# Shaping a minibinder against a Nitrososphaerota response regulator

Our target was a response regulator from Nitrososphaerota, possibly a single domain of it.

Target sequence: MINSRILLVDDDIQFLEATEYMLRYENYDVITAKNGEEAIKKYKESKPDIVLMDLKMPVMNGYEAFFKIKKENPDAKIVFTSAYTINNEEFEKAKKTGLFGLLTKPFDLNELNSIIESKN

Starting minibinder: SEEKRRQLFELIQEIEEILEELDEAISKNGYTKEDVEAPSDNEIILELKALSREAEQEADVLLAKVREVAAQ

In silico complex, binder last:
Amino acid sequence: MINSRILLVDDDIQFLEATEYMLRYENYDVITAKNGEEAIKKYKESKPDIVLMDLKMPVMNGYEAFFKIKKENPDAKIVFTSAYTINNEEFEKAKKTGLFGLLTKPFDLNELNSIIESKN
Amino acid sequence: SEEKRRQLFELIQEIEEILEELDEAISKNGYTKEDVEAPSDNEIILELKALSREAEQEADVLLAKVREVAAQ
């Protein structure tokens, strides 16, 4: 069985590394990025099955990275991750552009697996 | 095992809570992470830098525990 490839994007290094260990323990293939610019580069290089994209990041935030990736890759499956409830115009625009999902941090493994399995 | 999954999730939850409390403290004072990271003589920023160091130290301890649980 081939494990899904996840691009995990978050600027909080301790959270990023801890979450990577957990996802690898769950047998996912994990690639990490520390900001939106890195995420775009690594998306092109690795072609992940799904992206878990933090919204609040320096350099390039998650909305900006989402739109840039979707422009070149309309079928990209991008899930926003956030510690907060989101309700704003930029989020509504992302939904209209084909946002795949939204997860609250820290990730509920059942919710994460449900989103990943729905693309299969 | 399910017990390890629970342990990892709880440790990651603690890390997230520590980092979000720090972000909230920074934001409440009208600053960004970049503001706190830059050199400054501002007393509020100096206090936020100290809080940031404490939060990072606590998170690093929890991350080491994550590594131990994941490694068996």
């Amino acid at each position: 069985m081939i494990n899904s490839r996840i691009l995990l994007v978050d600027d909080d290094i301790q959270f990023l590394e801890a979450t990577e260990y957990m996802l690898r323990y769950e047998n996912y293939d994990v690639i990490t990025a520390k900001n939106g610019e890195e995420a775009i580069k690594k998306y092109k290089e690795s072609k992940p099955d799904i992206v878990l994209m933090d919204l609040k990041m320096p350099v390039m935030n998650g909305y900006e990275a989402f739109f840039k990736i979707k422009k070149e890759n309309p079928d990209a499956k991008i899930v926003f991750t956030s510690a907060y409830t989101i309700n704003n115009e930029e989020f509504e625009k992302a939904k209209k552009t084909g946002l795949f999902g939204l997860l609250t941090k820290p990730f509920d493994l059942n919710e994460l697996n449900s989103i990943i399995e729905s693309k299969n | 095992s399910e017990e390890k999954r629970r342990q990892l999730f709880e440790l990651i939850q603690e890390i997230e809570e520590i980092l979000e409390e720090l972000d909230e403290a920074i934001s409440k004072n009208g600053y960004t992470k970049e503001d706190v990271e830059a050199p400054s003589d501002n007393e509020i920023i100096l206090e936020l830098k100290a809080l940031s160091r404490e939060a990072e130290q606590e998170a690093d301890v929890l991350l080491a525990k994550v590594r131990e649980v994941a490694a068996q």

Every structure and binding effect here came from a computer model, and none was measured.

## Round 1: E20N and E56I

We began with E20N and E56I, and predicted binding was about level, so neither stayed. The binder's E20, on helix 1, had hydrogen-bonded to target Y84, whereas asparagine only grazed that ring and A83. Binder position 56 brushed target Q14 before and after. That hydrogen bond was apparently dispensable.

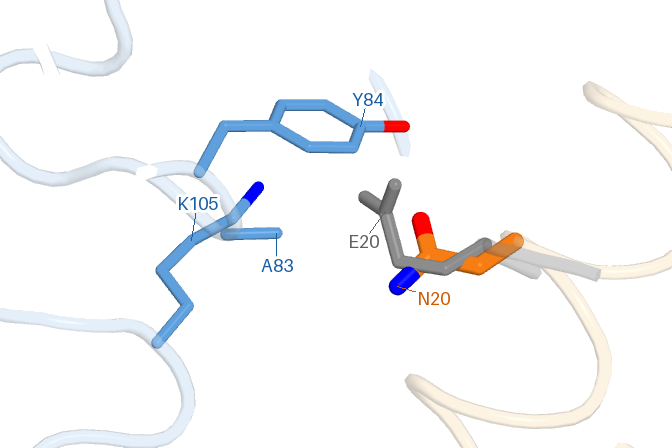
E20N near target A83, Y84 and K105, with the old side chain gray, the new one orange and target residues blue. Each close-up shows one of several predicted models, with close polar atoms joined by dashes; only those that persist from model to model count as bonds in the text.

## Round 2: S1N and E34T

With S1N and E34T, the design came out far behind in the prediction, and the start remained the best design so far. The binder's S1 had made a backbone hydrogen bond to target Y25, and its E34, on helix 2, had rested against target P58. The variant had no reliable placement, and those modest contacts hardly explained so large a loss.

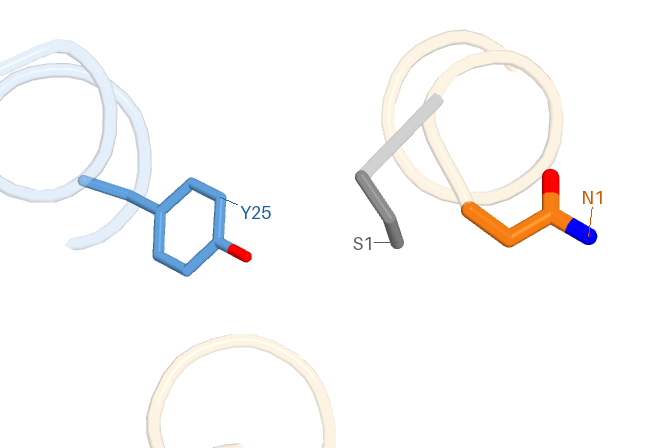
S1N beside target Y25.

## Round 3: F9Q, D23L and R67K

Next came F9Q, D23L and R67K, and predicted binding was stronger. The binder's F9 had lain against target P106 and F107; glutamine instead met target L109 and hydrogen-bonded to its backbone. D23L removed a negative charge near target D12, plausibly easing repulsion, although leucine found no lasting partner.

On helix 3, K67 preserved the salt bridge to target E17 and the contact with Y21, a ring the binder's V66 no longer reached. We could credit no single change, and all three were carried forward.

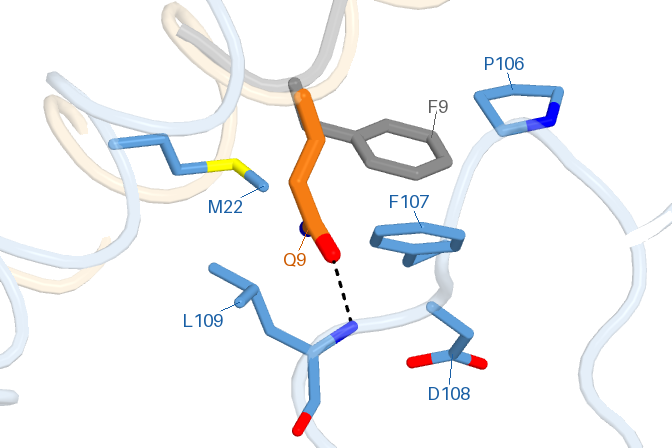
F9Q among target M22, P106, F107, D108 and L109.

## Round 4: E16R and E34D

E16R with E34D made predicted binding far weaker than for the round 3 design, and both were dropped. The binder's E16 had nestled against target F15, K105 and P106, while its E34 only skimmed target P58. No dependable complex emerged, but a long, positive arginine beside the target's lysine was a reasonable suspect.

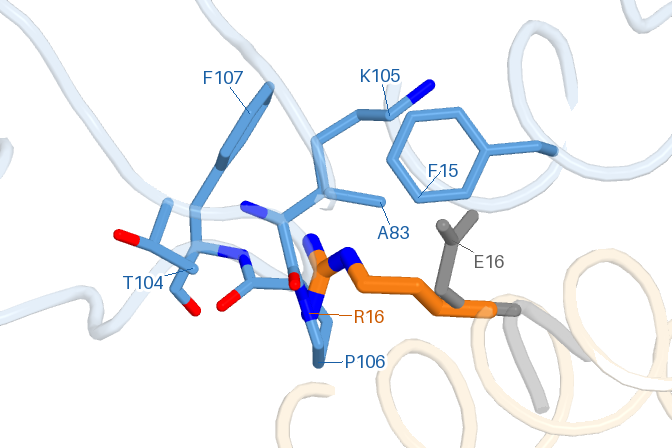
E16R laid onto the earlier pose, near target F15, K105 and P106.

## Round 5: R5Y, E16W and K67Y

The aromatic trio R5Y, E16W and K67Y fell far behind in the prediction and was discarded. The binder's R5 and K67 had formed salt bridges with target E26 and E17, which neutral tyrosines could not replace. Tryptophan may also have crowded target F15 and P106, though the model offered no trustworthy arrangement to check.

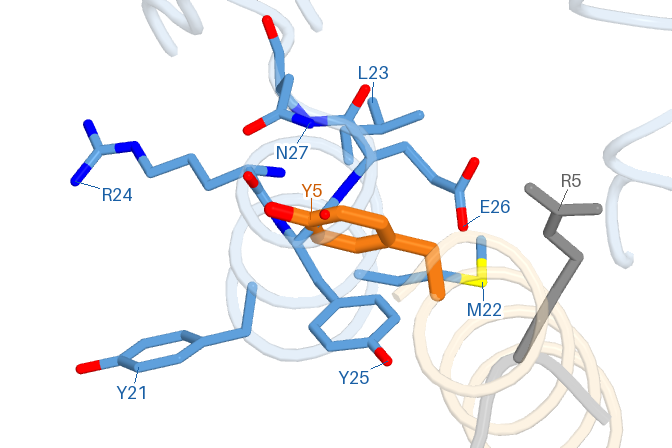
R5Y overlaid on the earlier pose, near target M22, Y25 and E26.

## Round 6: Q9Y and E16I

Predicted binding was much weaker with Q9Y and E16I, so neither was kept. Tyrosine removed the amide that had bonded to the backbone of target L109, and isoleucine put a branched, nonpolar group beside target K105. With the binder's placement uncertain, either could have been responsible.

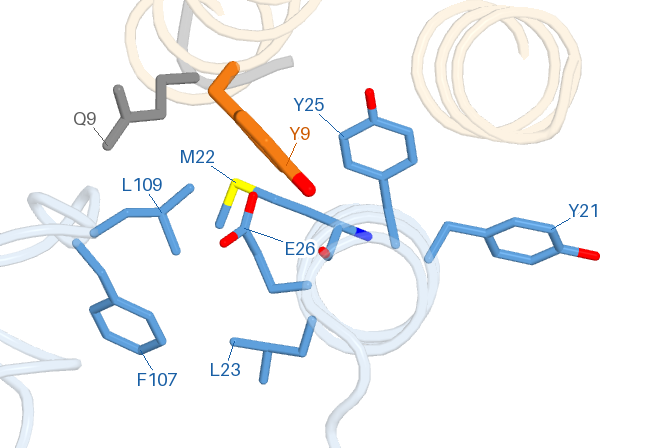
Q9Y on the earlier pose, with target M22, F107 and L109.

## Round 7: K4F and K67F

K4F and K67F came out far behind the best design so far in the prediction and were set aside. The binder's K4 had leaned on target Y25, and its K67 on target Y21. You might expect phenylalanines to suit those rings, yet no convincing complex formed. Losing the charge opposite target E17 may have contributed.

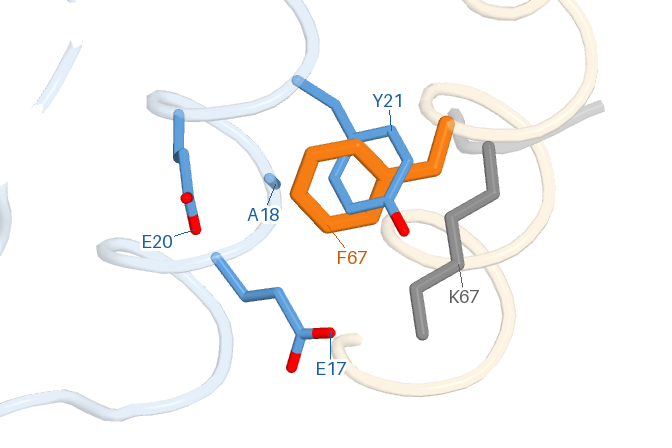
K67F superimposed on the earlier pose, beside target E17 and Y21.

## Round 8: S1A and D60P

After S1A and D60P, predicted binding was far weaker, and the pair was rejected. The binder's D60 had hydrogen-bonded to target Q14. Proline could not do that and, lacking a backbone amide hydrogen, probably disturbed helix 3. Alanine could in principle have kept the backbone bond to target Y25, but the modelled pose was too uncertain to tell.

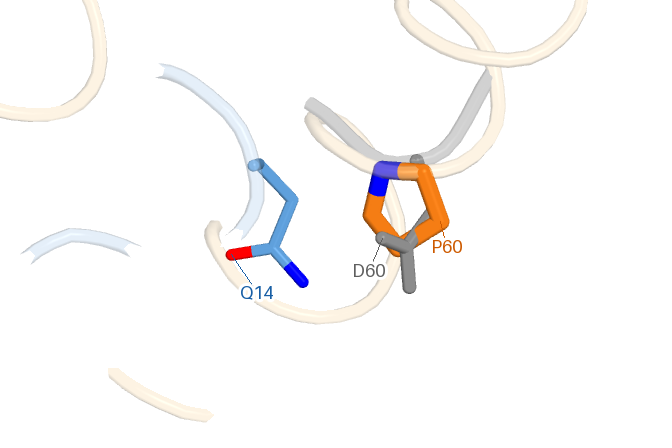
D60P opposite target Q14.

## Round 9: I12Y and E16Y

I12Y and E16Y came out behind in the prediction and were not retained. The binder's I12 had sat against target F15, A18 and M22. Tyrosine left A18, reached target T19, P106 and F107, and hydrogen-bonded to the F107 backbone. The binder's Y16 kept that position's neighbours and bonded to the backbone of target K105.

So where was the cost? Although the binder's R5 and Q9 also gained contacts, its L8 lost target M22, and its I15 lost target Q14 and F15. Perhaps the larger rings propped helix 1 away from this largely hydrophobic surface.

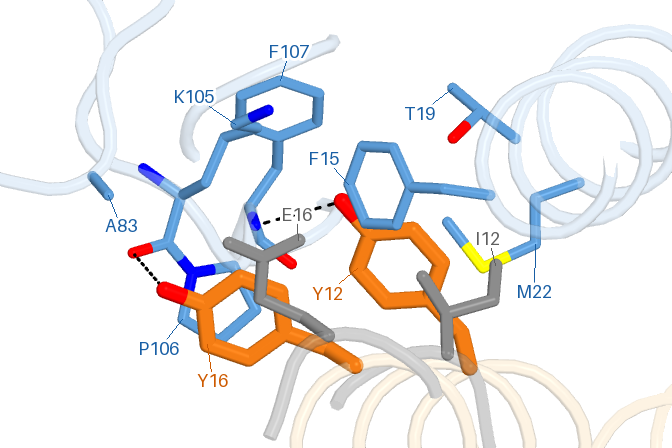
I12Y and E16Y among target F15, T19, M22, K105, P106 and F107.

## Round 10: K4E, K33R and K67R

K4E, K33R and K67R left predicted binding much weaker, and none survived. The binder's K4 had touched target Y25, while its K33 and K67 paired with target D11 and E17. The variant could not be placed reliably. Since arginine at 67 had made its salt bridge in the starting design, suspicion fell more on the charge reversal at 4 or the bulkier group at 33.

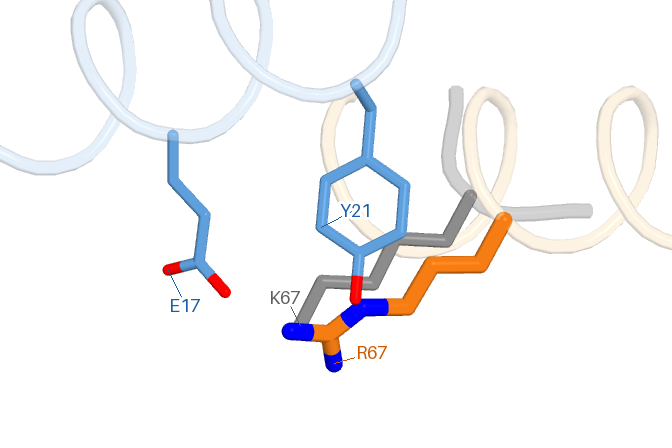
K67R laid onto the earlier pose, with target E17 and Y21.

## Round 11: L8Q and K67A

The prediction put L8Q with K67A far behind, and we stayed with the round 3 design. The binder's L8 had covered target M22 and Y25, a greasy patch probably ill suited to glutamine. Alanine at 67 gave up the salt bridge to target E17. No clear pose emerged, and we could not separate these costs.

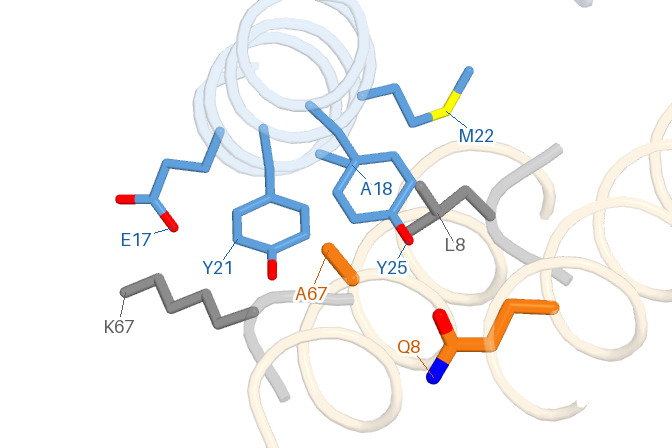
K67A and L8Q with target E17, Y21, M22 and Y25.

## Round 12: L8A, Q13L and V66D

For L8A, Q13L and V66D, predicted binding was far weaker, and all were dropped. The binder's L8 had met target M22 and Y25, its Q13 target P106, and its V66 target A18. Without a credible structure, we could only infer that shortening the leucine left a gap, or that burying aspartate against alanine was costly.

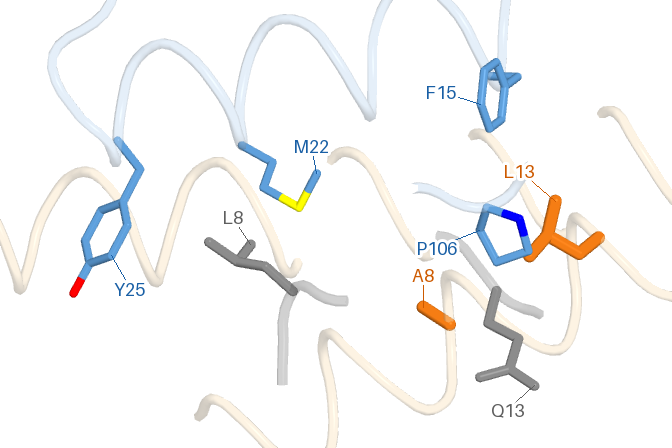
Q13L and L8A on the earlier pose, near target F15, M22, Y25 and P106.

## Round 13: R5A and L63V

R5A and L63V landed far behind in the prediction and went no further. The binder's R5 had paired with target E26 and touched L109, while its L63 lay over target E17 and A18. The shorter replacements may have loosened the hold of helices 1 and 3, though the model settled on no arrangement.

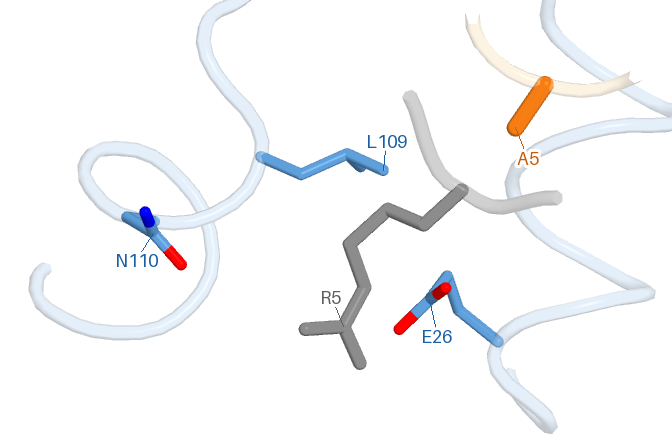
R5A overlaid on the earlier pose, near target E26, L109 and N110.

## Round 14: E20W, L63Y and A70F

E20W, L63Y and A70F gave much weaker predicted binding and were discarded. The binder's E20 had bonded to target Y84, its L63 had fitted against target E17 and A18, and its A70 against target Y21. Large rings may have overfilled those close fits, but the resulting geometry was unresolved.

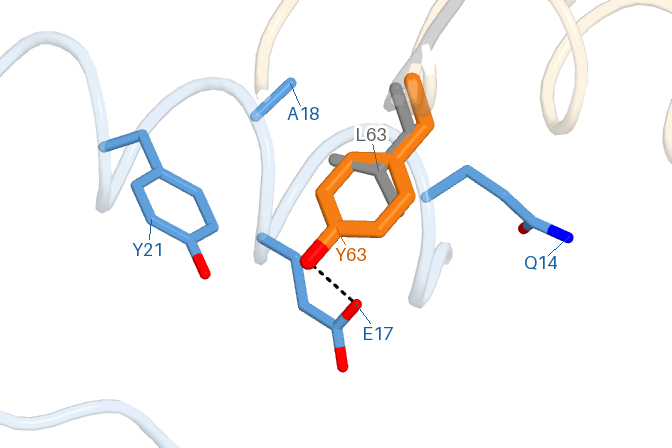
L63Y among target Q14, E17, A18 and Y21.

## Round 15: I12V, E34M and A59F

Together, I12V, E34M and A59F came out far behind in the prediction, so the best design so far stood. The binder's I12 had faced target F15, A18 and M22, and its E34 had grazed target P58. Its small A59 had sat against target Q14, where phenylalanine might have clashed. With no firm pose, the cause remained open.

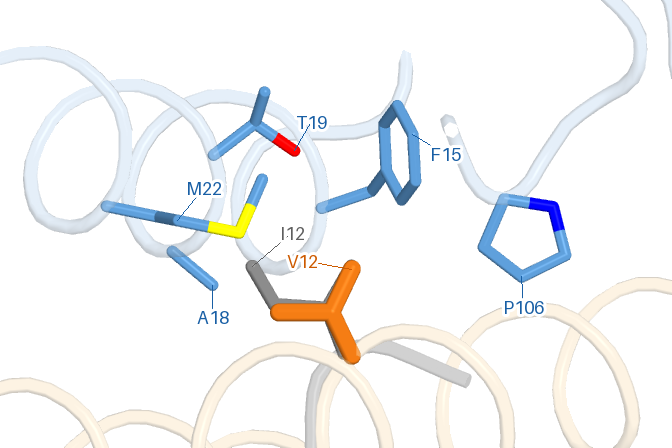
I12V on the earlier pose, with target F15, A18 and M22.

## Round 16: K4L, E56V and A59S

Predicted binding became far weaker with K4L, E56V and A59S, and none was adopted. The binder's K4 had lain along target Y25, while its A59 and, faintly, E56 met target Q14. The variant lacked a dependable placement, and these contacts gave no clear reason why.

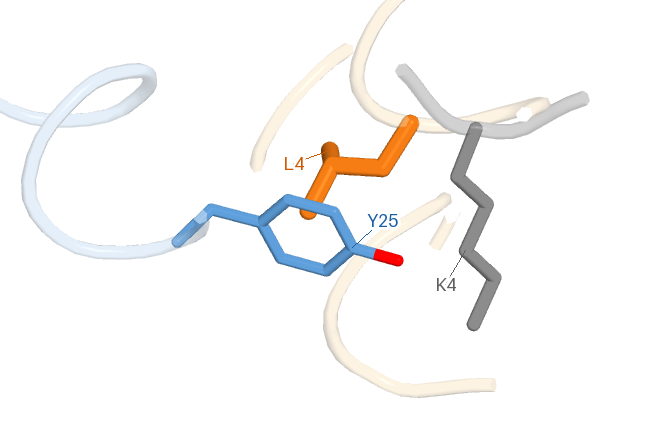
K4L superimposed on the earlier pose, beside target Y25.

## Round 17: I12V and S27E

I12V and S27E came out ahead in the prediction, and both were carried forward. The binder's S27 had had no regular partner, but the longer, negative glutamate formed a salt bridge with target K56. Valine kept the contacts with target F15, A18 and M22, and the binder's V66 regained target Y21.

The salt bridge was an attractive explanation, though never tested alone. Valine's presence here also suggested that the trouble in round 15 involved E34M or A59F.

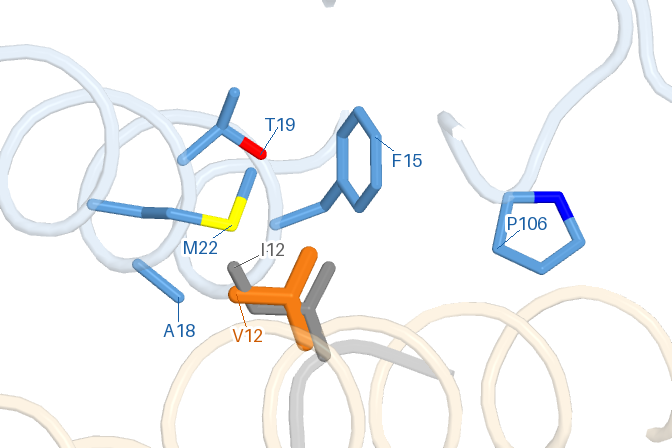
I12V among target F15, A18, T19, M22 and P106.

## Round 18: E16A, E20N and E24D

With E16A, E20N and E24D, predicted binding was essentially unchanged from round 17, and they were not kept. The binder's A16 held on to target F15 and P106 but lost K105. Its N20 and D24 only brushed the area around target Y84, while its L23 gained that ring and its Q9 gained target M22. Glutamate at 16 therefore seemed replaceable, at least in this company.

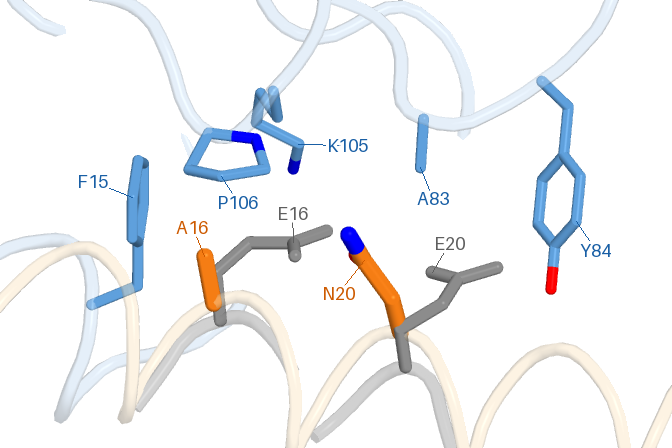
E16A and E20N near target F15, A83, Y84, K105 and P106.

## What this target wants

The best design overall came from round 17. It carried F9Q, I12V, D23L, S27E and R67K, and its predicted binding was far stronger than at the start, with a confidently modelled interface.

Final sequence: SEEKRRQLQELVQEIEEILEELLEAIEKNGYTKEDVEAPSDNEIILELKALSREAEQEADVLLAKVKEVAAQ

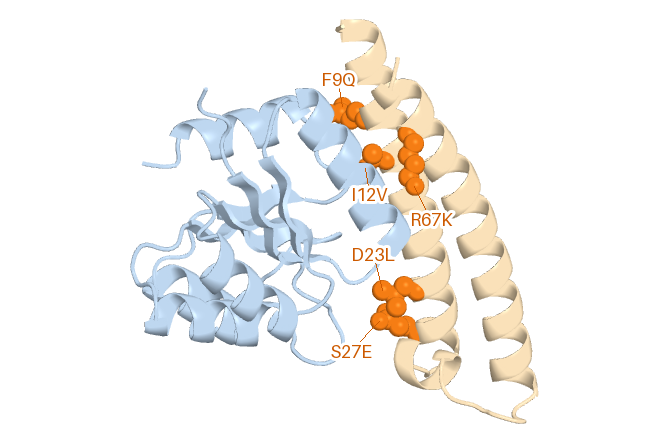
The final complex, with the target pale blue, the binder pale orange and changed side chains as orange spheres.

The predictions favored a core of modest aliphatic side chains: binder L8, V12, I15, L63 and V66 across target F15, A18, Y21, M22 and Y25, with small alanines at binder positions 59 and 70. Around it they favored complementary charges: binder R5 with target E26, E27 with target K56, K33 with target D11 and D12, and K67 with target E17. Binder Q9 and D60 supplied hydrogen bonds to the target's L109 backbone and Q14, and binder K4 lay along target Y25.

Because changes always came in groups, the warnings remained inferences. The predictions disfavored designs with large rings at binder positions 12, 16, 59, 63 or 70, a shortened or polar residue at 8, proline in helix 3, or no positive charge at 4, 5 or 67. An acid near target D12 also seemed best avoided, whereas binder position 20 tolerated asparagine.